The target is a bacterial GYD domain-containing protein.

Target sequence: MAHYLVQASYTSGSWATQIKDPQNRIEQVGKMFAAKGIKFLCGFYSFGKYDICFIAEGPDNPTMASALIAAGAGGALSKMHTTVLMTPEEGLEAIKAAGSVEYRPPGS

Starting minibinder sequence: SLENLSLGESEQVFKEALKEVQEEVGFDDDFVQVVKNLVLGGSKKLVKVFGELLELVKFESEERKRAFKRLYRAMKNLNKKLNQ

This is the structural model for those sequences.
Amino acid sequence: MAHYLVQASYTSGSWATQIKDPQNRIEQVGKMFAAKGIKFLCGFYSFGKYDICFIAEGPDNPTMASALIAAGAGGALSKMHTTVLMTPEEGLEAIKAAGSVEYRPPGS
Amino acid sequence: SLENLSLGESEQVFKEALKEVQEEVGFDDDFVQVVKNLVLGGSKKLVKVFGELLELVKFESEERKRAFKRLYRAMKNLNKKLNQ
């Protein structure tokens, strides 16, 4: 399973459209993703540099990358920043792998 | 026609099309590198799933539609060459 944190902003045109016809755009993106086995774990509007953020879970990197490119195509999004995530279990495995490397004190 | 390009020319056309999409949407460089690695690695799944999702997209503008369609055609052509 692949996990991605996505932070993005709407264009001014997209904001104008939402004011005329208010809908939960996060839910709409979730429906498109669900067809490809992508689960929309959480989503929020945000203040500051980005307007929205969400975490998605999907089967593999090719599927997740395709879905995010397509989200940029259809959504009126700009400034999309994507962070690949590790589960706590995956992070623990990486920490254990790093701990197997011999540590040498300074001056040894 | 994209079909008549060499492999190297096809890679360059893909990179140029991806750059245009990156600038149009504002995708970050790290994500773009993930896409490049998958496409240049010959991922059939990326091209298939992307093509399927583009059929469902309601594009905000004709300019954006043309940029994404151009990217898809470049990816498909390159994928065909990489997998032969």

All structures and effects on binding described here are computed predictions rather than measurements.

## Step 1: Positions 28, 31, 45 and 46

What follows from Asp28→Leu + Phe31→Lys + Lys45→Tyr + Leu46→Val in the starting binder, our first template? Asp28 touches the target's Met80–Thr82 strand, and Phe31 lies against target Ala65, Leu68, Ile69 and Thr82. Lys45 forms a salt bridge with target Asp60, while Leu46 meets target Pro62 and Ser66.

Result: Predicted binding is greatly reduced, and no reliable complex emerges. Putting lysine against a nonpolar patch is a plausible cause, but the mutations cannot be judged separately.

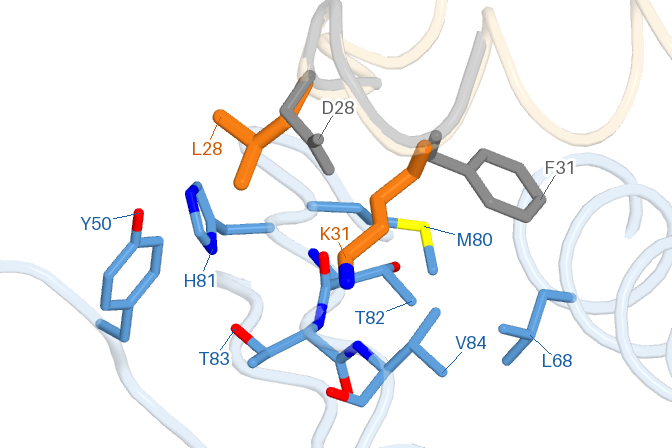
Phe31→Lys and Asp28→Leu, overlaid on the template's pose near target Leu68 and Met80–Thr82, with old side chains gray, new ones orange and target residues blue. Each close-up shows one of several predicted models, with close polar atoms joined by dashes; the description keeps to bonds found in a majority of the models.

## Step 2: Position 53

Leu53, in the binder's third helix, nestles among target Met32, Lys36, Ser66, Ala67 and Ala70. How does Leu53→Arg fare?

Result: Predicted affinity decreases sharply, leaving the binder without a dependable placement. A long, positive side chain probably suits neither this largely nonpolar site nor the like charge of target Lys36.

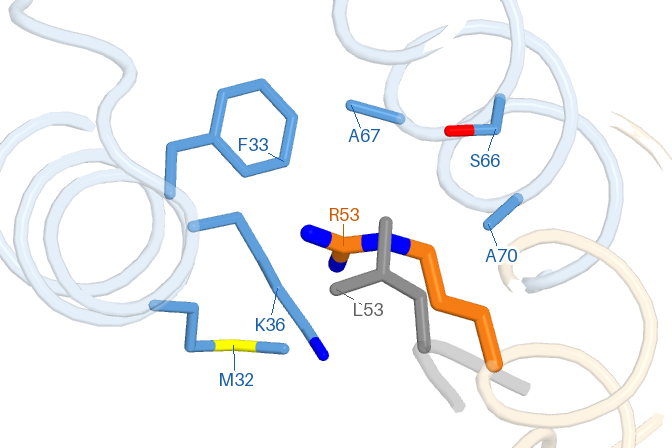
Leu53→Arg near target Met32, Lys36 and Ala70.

## Step 3: Positions 27, 46, 60 and 65

What does Phe27→Leu + Leu46→Phe + Glu60→Lys + Lys65→Glu do? The binder's Phe27 covers target Leu68, Ile69 and Met80, and Leu46 meets target Pro62 and Ser66. Glu60 only grazes the target, and Lys65 makes no lasting contact.

Result: The set is predicted to impair binding. Leu27 no longer reaches target Leu68, Phe46 gains target Ala65 but loses the hydrogen bond to Ser66, and Lys60 touches target Gly74 and Gly75. Binder Val35 also leaves target Ile69, so the packing may be disturbed more widely.

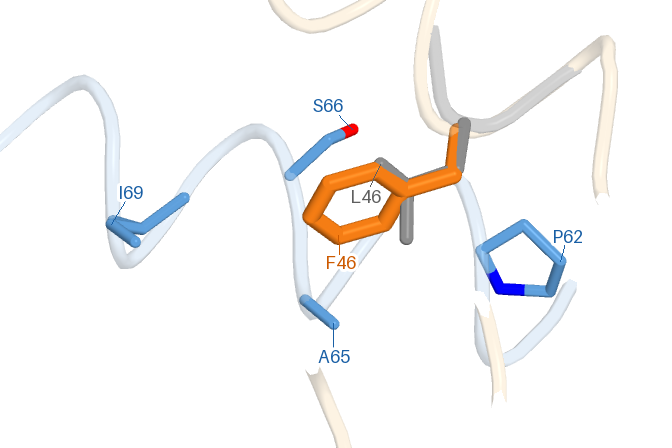
Leu46→Phe beside target Pro62, Ala65 and Ser66.

## Step 4: Position 28

The binder's loop residue Asp28 hydrogen-bonds to the backbone of target Met80 and Thr82 and rests on His81. What is the effect of Asp28→Asn?

Result: Predicted binding is improved, and this design becomes the template. Asn28 keeps those interactions and also packs against target Thr82. A neutral amide of similar size may be easier to bury along the strand, and unlike a carboxylate it can donate hydrogen bonds.

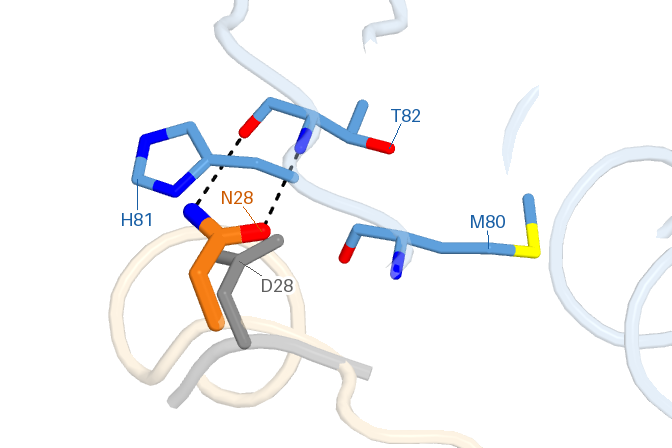
Asp28→Asn alongside target Met80, His81 and Thr82.

## Step 5: Position 53

In this template, binder Leu53 contacts target Lys36, Ala67 and Ala70. What happens with Leu53→His?

Result: Predicted affinity decreases, so leucine stays. His53 touches the same residues, but the salt bridge between binder Glu52 and target Lys36 disappears, as does binder Leu46's hydrogen bond to target Ser66. The flat, polar ring may seat the helix less snugly.

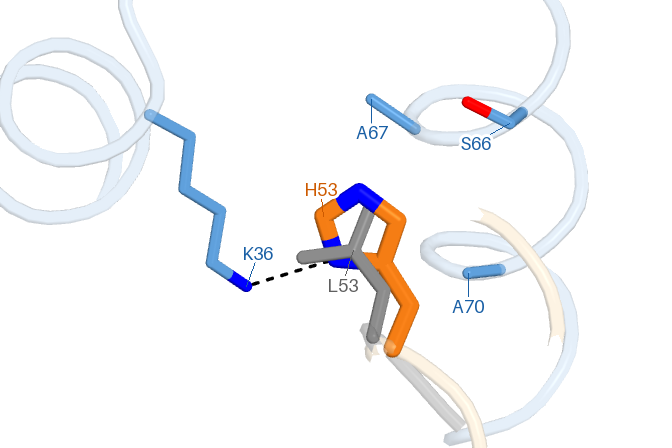
Leu53→His near target Lys36, Ala67 and Ala70.

## Step 6: Position 28

Binder Asn28 hydrogen-bonds to target Met80 and Thr82 and packs on His81 and Thr82. What does Asn28→Tyr bring?

Result: A large drop in affinity is predicted. Tyr28 retains only the contact with target His81. Its ring is probably too bulky to let the loop lie within hydrogen-bonding distance of the strand.

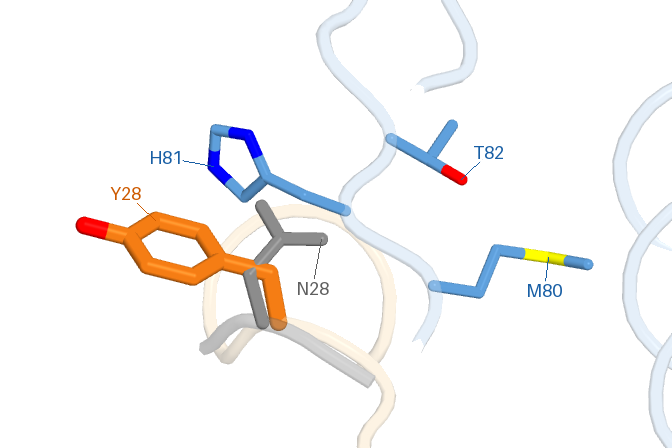
Asn28→Tyr by target Met80, His81 and Thr82.

## Step 7: Position 35

Val35, in the binder's second helix, touches target Ile69. How does the interface respond to Val35→Trp?

Result: Predicted binding is strongly reduced, although Trp35 reaches target Ala65 and Ser66 as well as Ile69. The contacts do not explain the loss, though so large a ring could crowd the space between the helices.

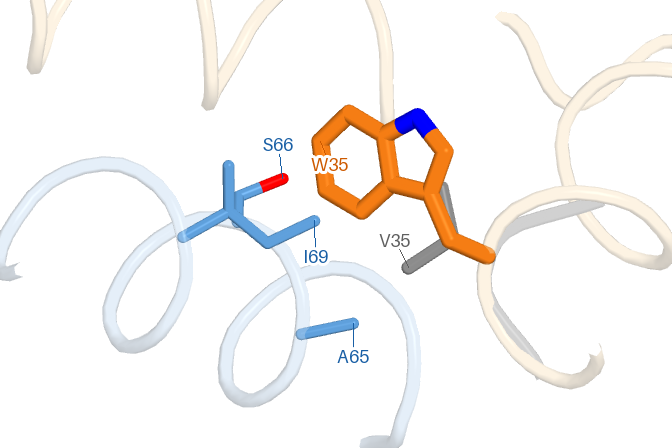
Val35→Trp facing target Ala65, Ser66 and Ile69.

## Step 8: Position 68

Phe68, in the binder's fourth helix, lies against target Ile69, Gly72 and Ala73. What comes of Phe68→Tyr?

Result: Predicted affinity increases, making this the new template. Tyr68 preserves the ring's packing and adds hydrogen bonds to the backbone of target Ile69 and Ala73. Binder Glu60 also gains a backbone hydrogen bond with target Ala73. The hydroxyl likely helps because small target side chains leave the backbone accessible here.

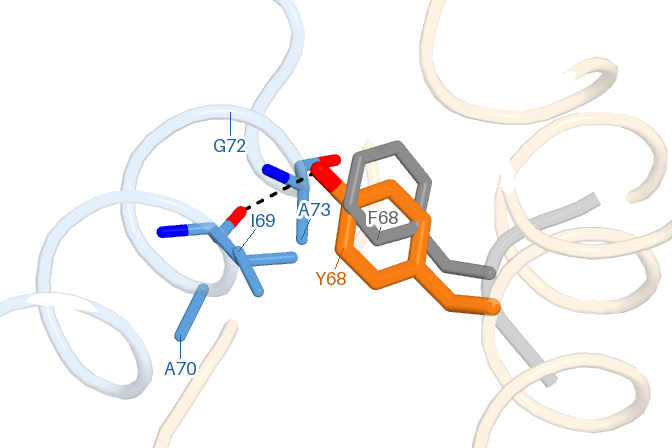
Phe68→Tyr against target Ile69, Gly72 and Ala73.

## Step 9: Position 28

With Tyr68 in place, binder Asn28 rests on target His81 and hydrogen-bonds to the Thr82 backbone. What does Asn28→Tyr do in this setting?

Result: It is again predicted to impair binding severely. Tyr28 merely brushes target Met80. Binder Gly26 loses its hydrogen bond to Met80, and binder Phe27 comes away from target Leu68 and Ile69, suggesting that the ring displaces the whole loop.

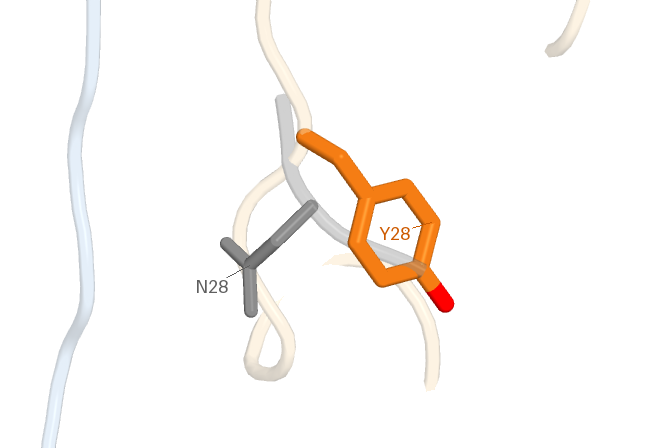
Asn28→Tyr, with the previous binder superimposed on the new pose and no target residue in view.

## Step 10: Positions 24, 27, 34 and 41

How does Glu24→Ala + Phe27→Met + Val34→Gln + Gly41→Ser compare with the template? Binder Glu24 and Gly41 make no persistent target contact. Phe27 covers target Leu68, Ile69 and Met80, while Val34 only skims target Tyr4 and Val84.

Result: Predicted binding is improved, and the whole set enters the template. Gln34 hydrogen-bonds to target Tyr4 and touches Val84. Met27 keeps target Ile69 and Met80, while Ala24 and Ser41 stay out of contact. Glutamine's longer polar reach could contribute, but no mutation can be credited individually.

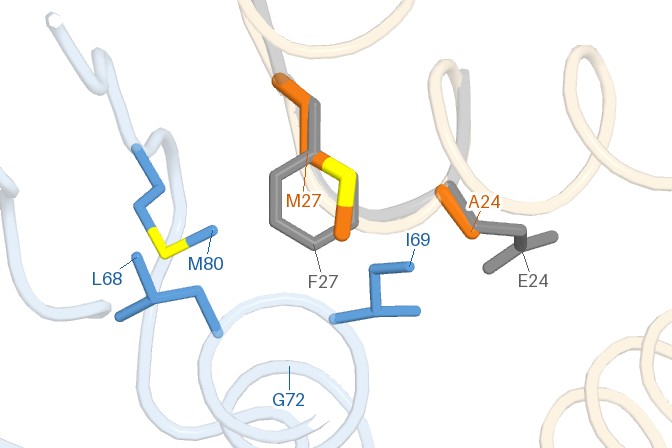
Phe27→Met and Glu24→Ala, shown with target Leu68, Ile69, Gly72 and Met80.

## Step 11: Positions 28, 31, 59 and 64

Binder Asn28 follows the target's Met80–Thr82 strand, and Phe31 covers target Ala65, Leu68, Ile69 and Thr82. Phe59 and Arg64 touch target Ala73, with Arg64 also hydrogen-bonding to the Gly72 backbone. What follows from Asn28→Thr + Phe31→Arg + Phe59→Tyr + Arg64→Trp?

Result: Predicted affinity falls steeply, with no trustworthy bound arrangement. As in step 1, a charge at position 31 is a suspect, though the accompanying mutations may matter too.

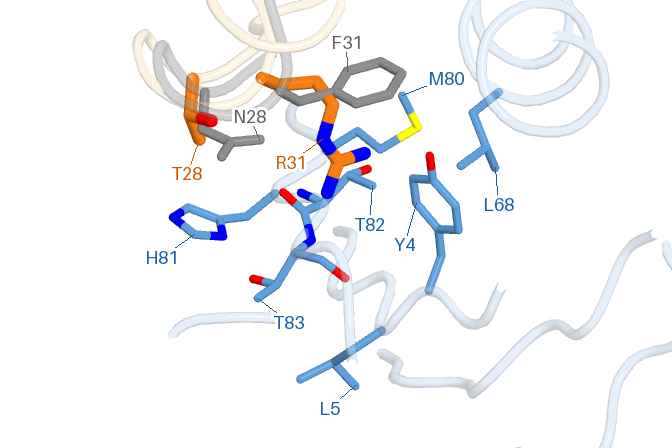
Phe31→Arg and Asn28→Thr, overlaid on the template's pose near target Leu68 and Met80–Thr82.

## Step 12: Positions 26, 27, 46 and 53

What is the effect of Gly26→Gln + Met27→Tyr + Leu46→Tyr + Leu53→Ile? Binder Gly26 shares a backbone hydrogen bond with target Met80, and Met27 touches target Ile69 and Met80. Leu46 meets target Pro62 and Ser66, and Leu53 fills the site between target Met32 and Ala70.

Result: Predicted binding is much reduced. Gln26 touches target Lys79 but loses the Met80 bond, and Ile53 misses target Ser66. This happens even though Tyr27 hydrogen-bonds to the backbone of target Ile69 and Gly72, and Tyr46 reaches target Ala65. The loop may need glycine's flexibility, but that is not tested alone.

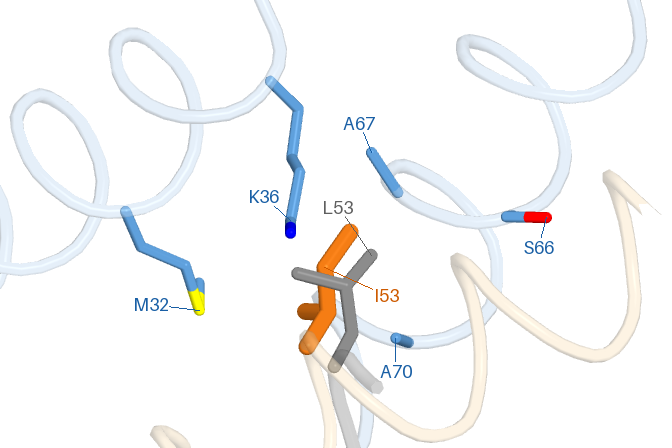
Leu53→Ile among target Met32, Lys36, Ser66 and Ala70.

## Step 13: Position 53

The template's Leu53 touches target Met32, Lys36, Ser66, Ala67 and Ala70. What happens with Leu53→Thr?

Result: The mutation is predicted to impair binding and is set aside. Of those neighbors, Thr53 reaches only Ala70. It appears too short and polar to fill the site.

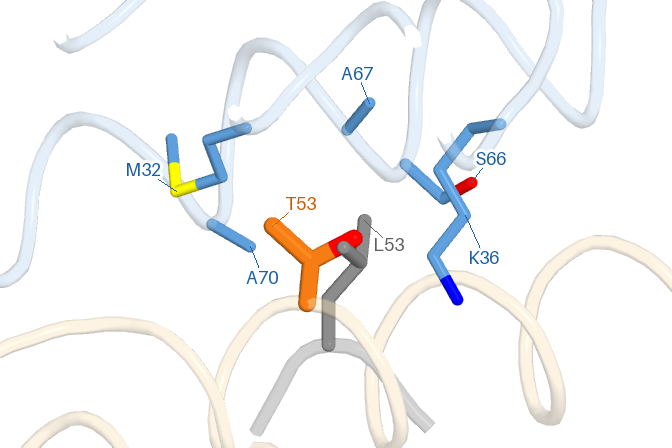
Leu53→Thr with target Met32, Lys36 and Ala70.

## Step 14: Position 60

The binder's loop residue Glu60 makes a backbone hydrogen bond with target Ala73 and lies over Gly74 and Gly75. What does Glu60→Gln do?

Result: Predicted binding is essentially unchanged, and the template keeps glutamate. Gln60 makes the same contacts. These involve backbone atoms and glycines, so the charge probably matters little.

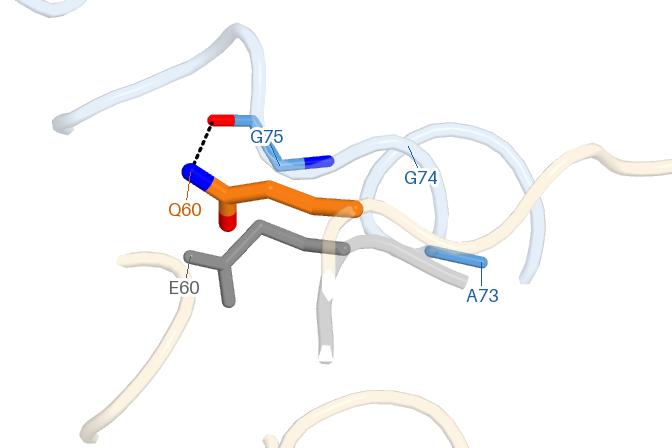
Glu60→Gln next to target Ala73, Gly74 and Gly75.

## Step 15: Positions 52, 53, 59 and 64

Binder Glu52 forms a salt bridge with target Lys36, beside Leu53 in its site near target Met32 and Ala70. Binder Phe59 and Arg64 touch target Ala73, and Arg64 bonds to the Gly72 backbone. How does Glu52→Leu + Leu53→Lys + Phe59→Gln + Arg64→Ser fare?

Result: Predicted affinity decreases greatly, and no convincing complex forms. Target Lys36 would lose an acidic partner and gain a positive neighbor. That echoes step 2, although the losses around target Ala73 could also contribute.

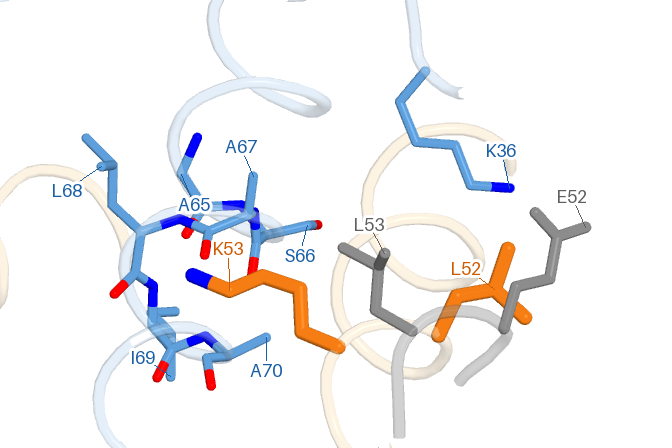
Leu53→Lys and Glu52→Leu, overlaid on the template's pose near target Lys36, Ser66 and Ala70.

## Step 16: Position 53

What does Leu53→Ile do alone, given binder Leu53's contacts with target Met32, Lys36, Ser66, Ala67 and Ala70?

Result: Predicted binding is reduced. Ile53 keeps target Lys36, Ala67 and Ala70 but loses Met32 and Ser66. Isoleucine matches leucine in size and is also nonpolar, so shape likely matters: it branches closer to the backbone.

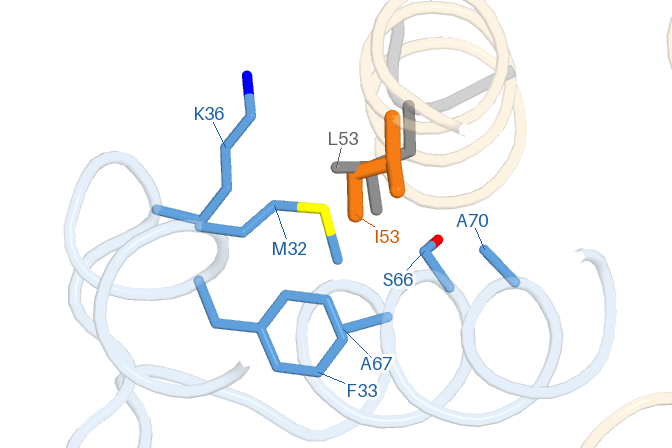
Leu53→Ile near target Met32, Ser66, Ala67 and Ala70.

## Step 17: Position 31

Phe31, in the binder's second helix, covers target Ala65, Leu68, Ile69 and Thr82. What comes of Phe31→Glu?

Result: A major loss of binding is predicted. Glu31 hydrogen-bonds to target Thr82 but abandons the nonpolar packing, and binder Asn28 loses its hydrogen bonds to the strand. The aromatic ring seems both to cover the patch and to support the neighboring loop.

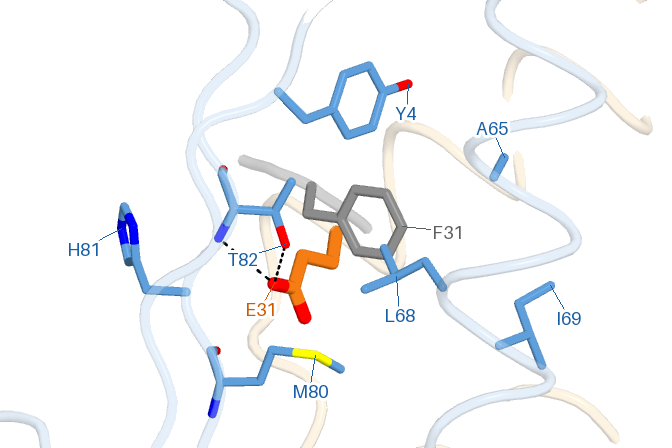
Phe31→Glu beside target Ala65, Leu68, Ile69 and Thr82.

## Step 18: Position 27

The binder's Met27 rests on target Ile69 and Met80. What is the effect of Met27→Leu?

Result: Predicted affinity stays about the same, so methionine remains. Leu27 touches only target Met80, suggesting some latitude among similarly sized nonpolar side chains here.

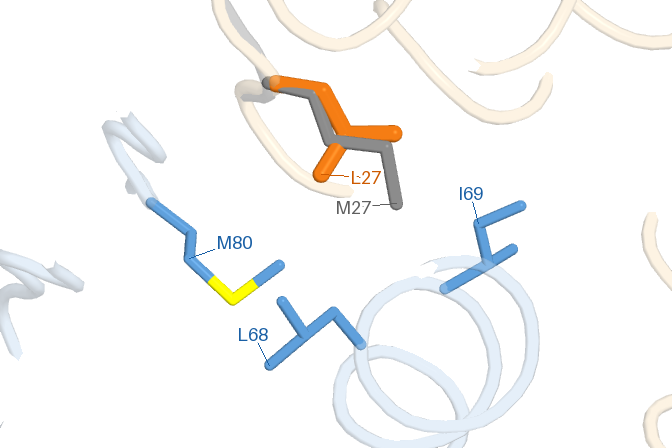
Met27→Leu near target Leu68, Ile69 and Met80.

## The final design and what the target favors

The best design is the template from step 10, carrying Glu24→Ala + Phe27→Met + Asp28→Asn + Val34→Gln + Gly41→Ser + Phe68→Tyr. Its interface is modelled with confidence, and its predicted binding is far better than the starting binder's.

Final sequence: SLENLSLGESEQVFKEALKEVQEAVGMNDDFVQQVKNLVLSGSKKLVKVFGELLELVKFESEERKRAYKRLYRAMKNLNKKLNQ

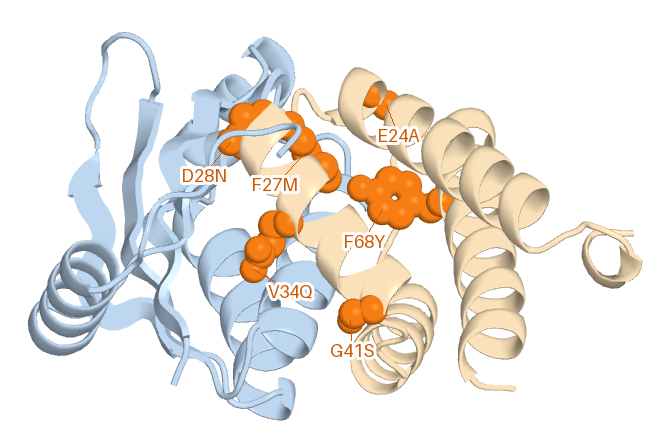
The final complex, with the target pale blue, the binder pale orange and side chains that differ from the start as orange spheres.

The predictions favor close nonpolar packing along the target helix spanning Pro62–Ala73. Binder Phe31 suits the patch around target Leu68 and Ile69, and leucine outperforms every replacement tried at binder position 53, near target Met32 and Ala70. Binder position 27 accepts methionine or leucine, while valine is preferred to tryptophan at 35.

Around that core, they favor hydrogen bonds to the target backbone: a compact, neutral Asn28 against the Met80–Thr82 strand, and Tyr68 beside target Ile69 and Ala73. Binder position 60 takes glutamate or glutamine. The final model also has Gly26 paired with target Met80, Gln34 bonded to target Tyr4, and salt bridges from Lys45 to target Asp60 and Glu52 to target Lys36, though none of these is tested alone.

The predictions argue against charge at binder positions 31 and 53, polar or differently branched substitutes for Leu53, and bulky rings at 28 and 35, even when a larger side chain touches more of the target.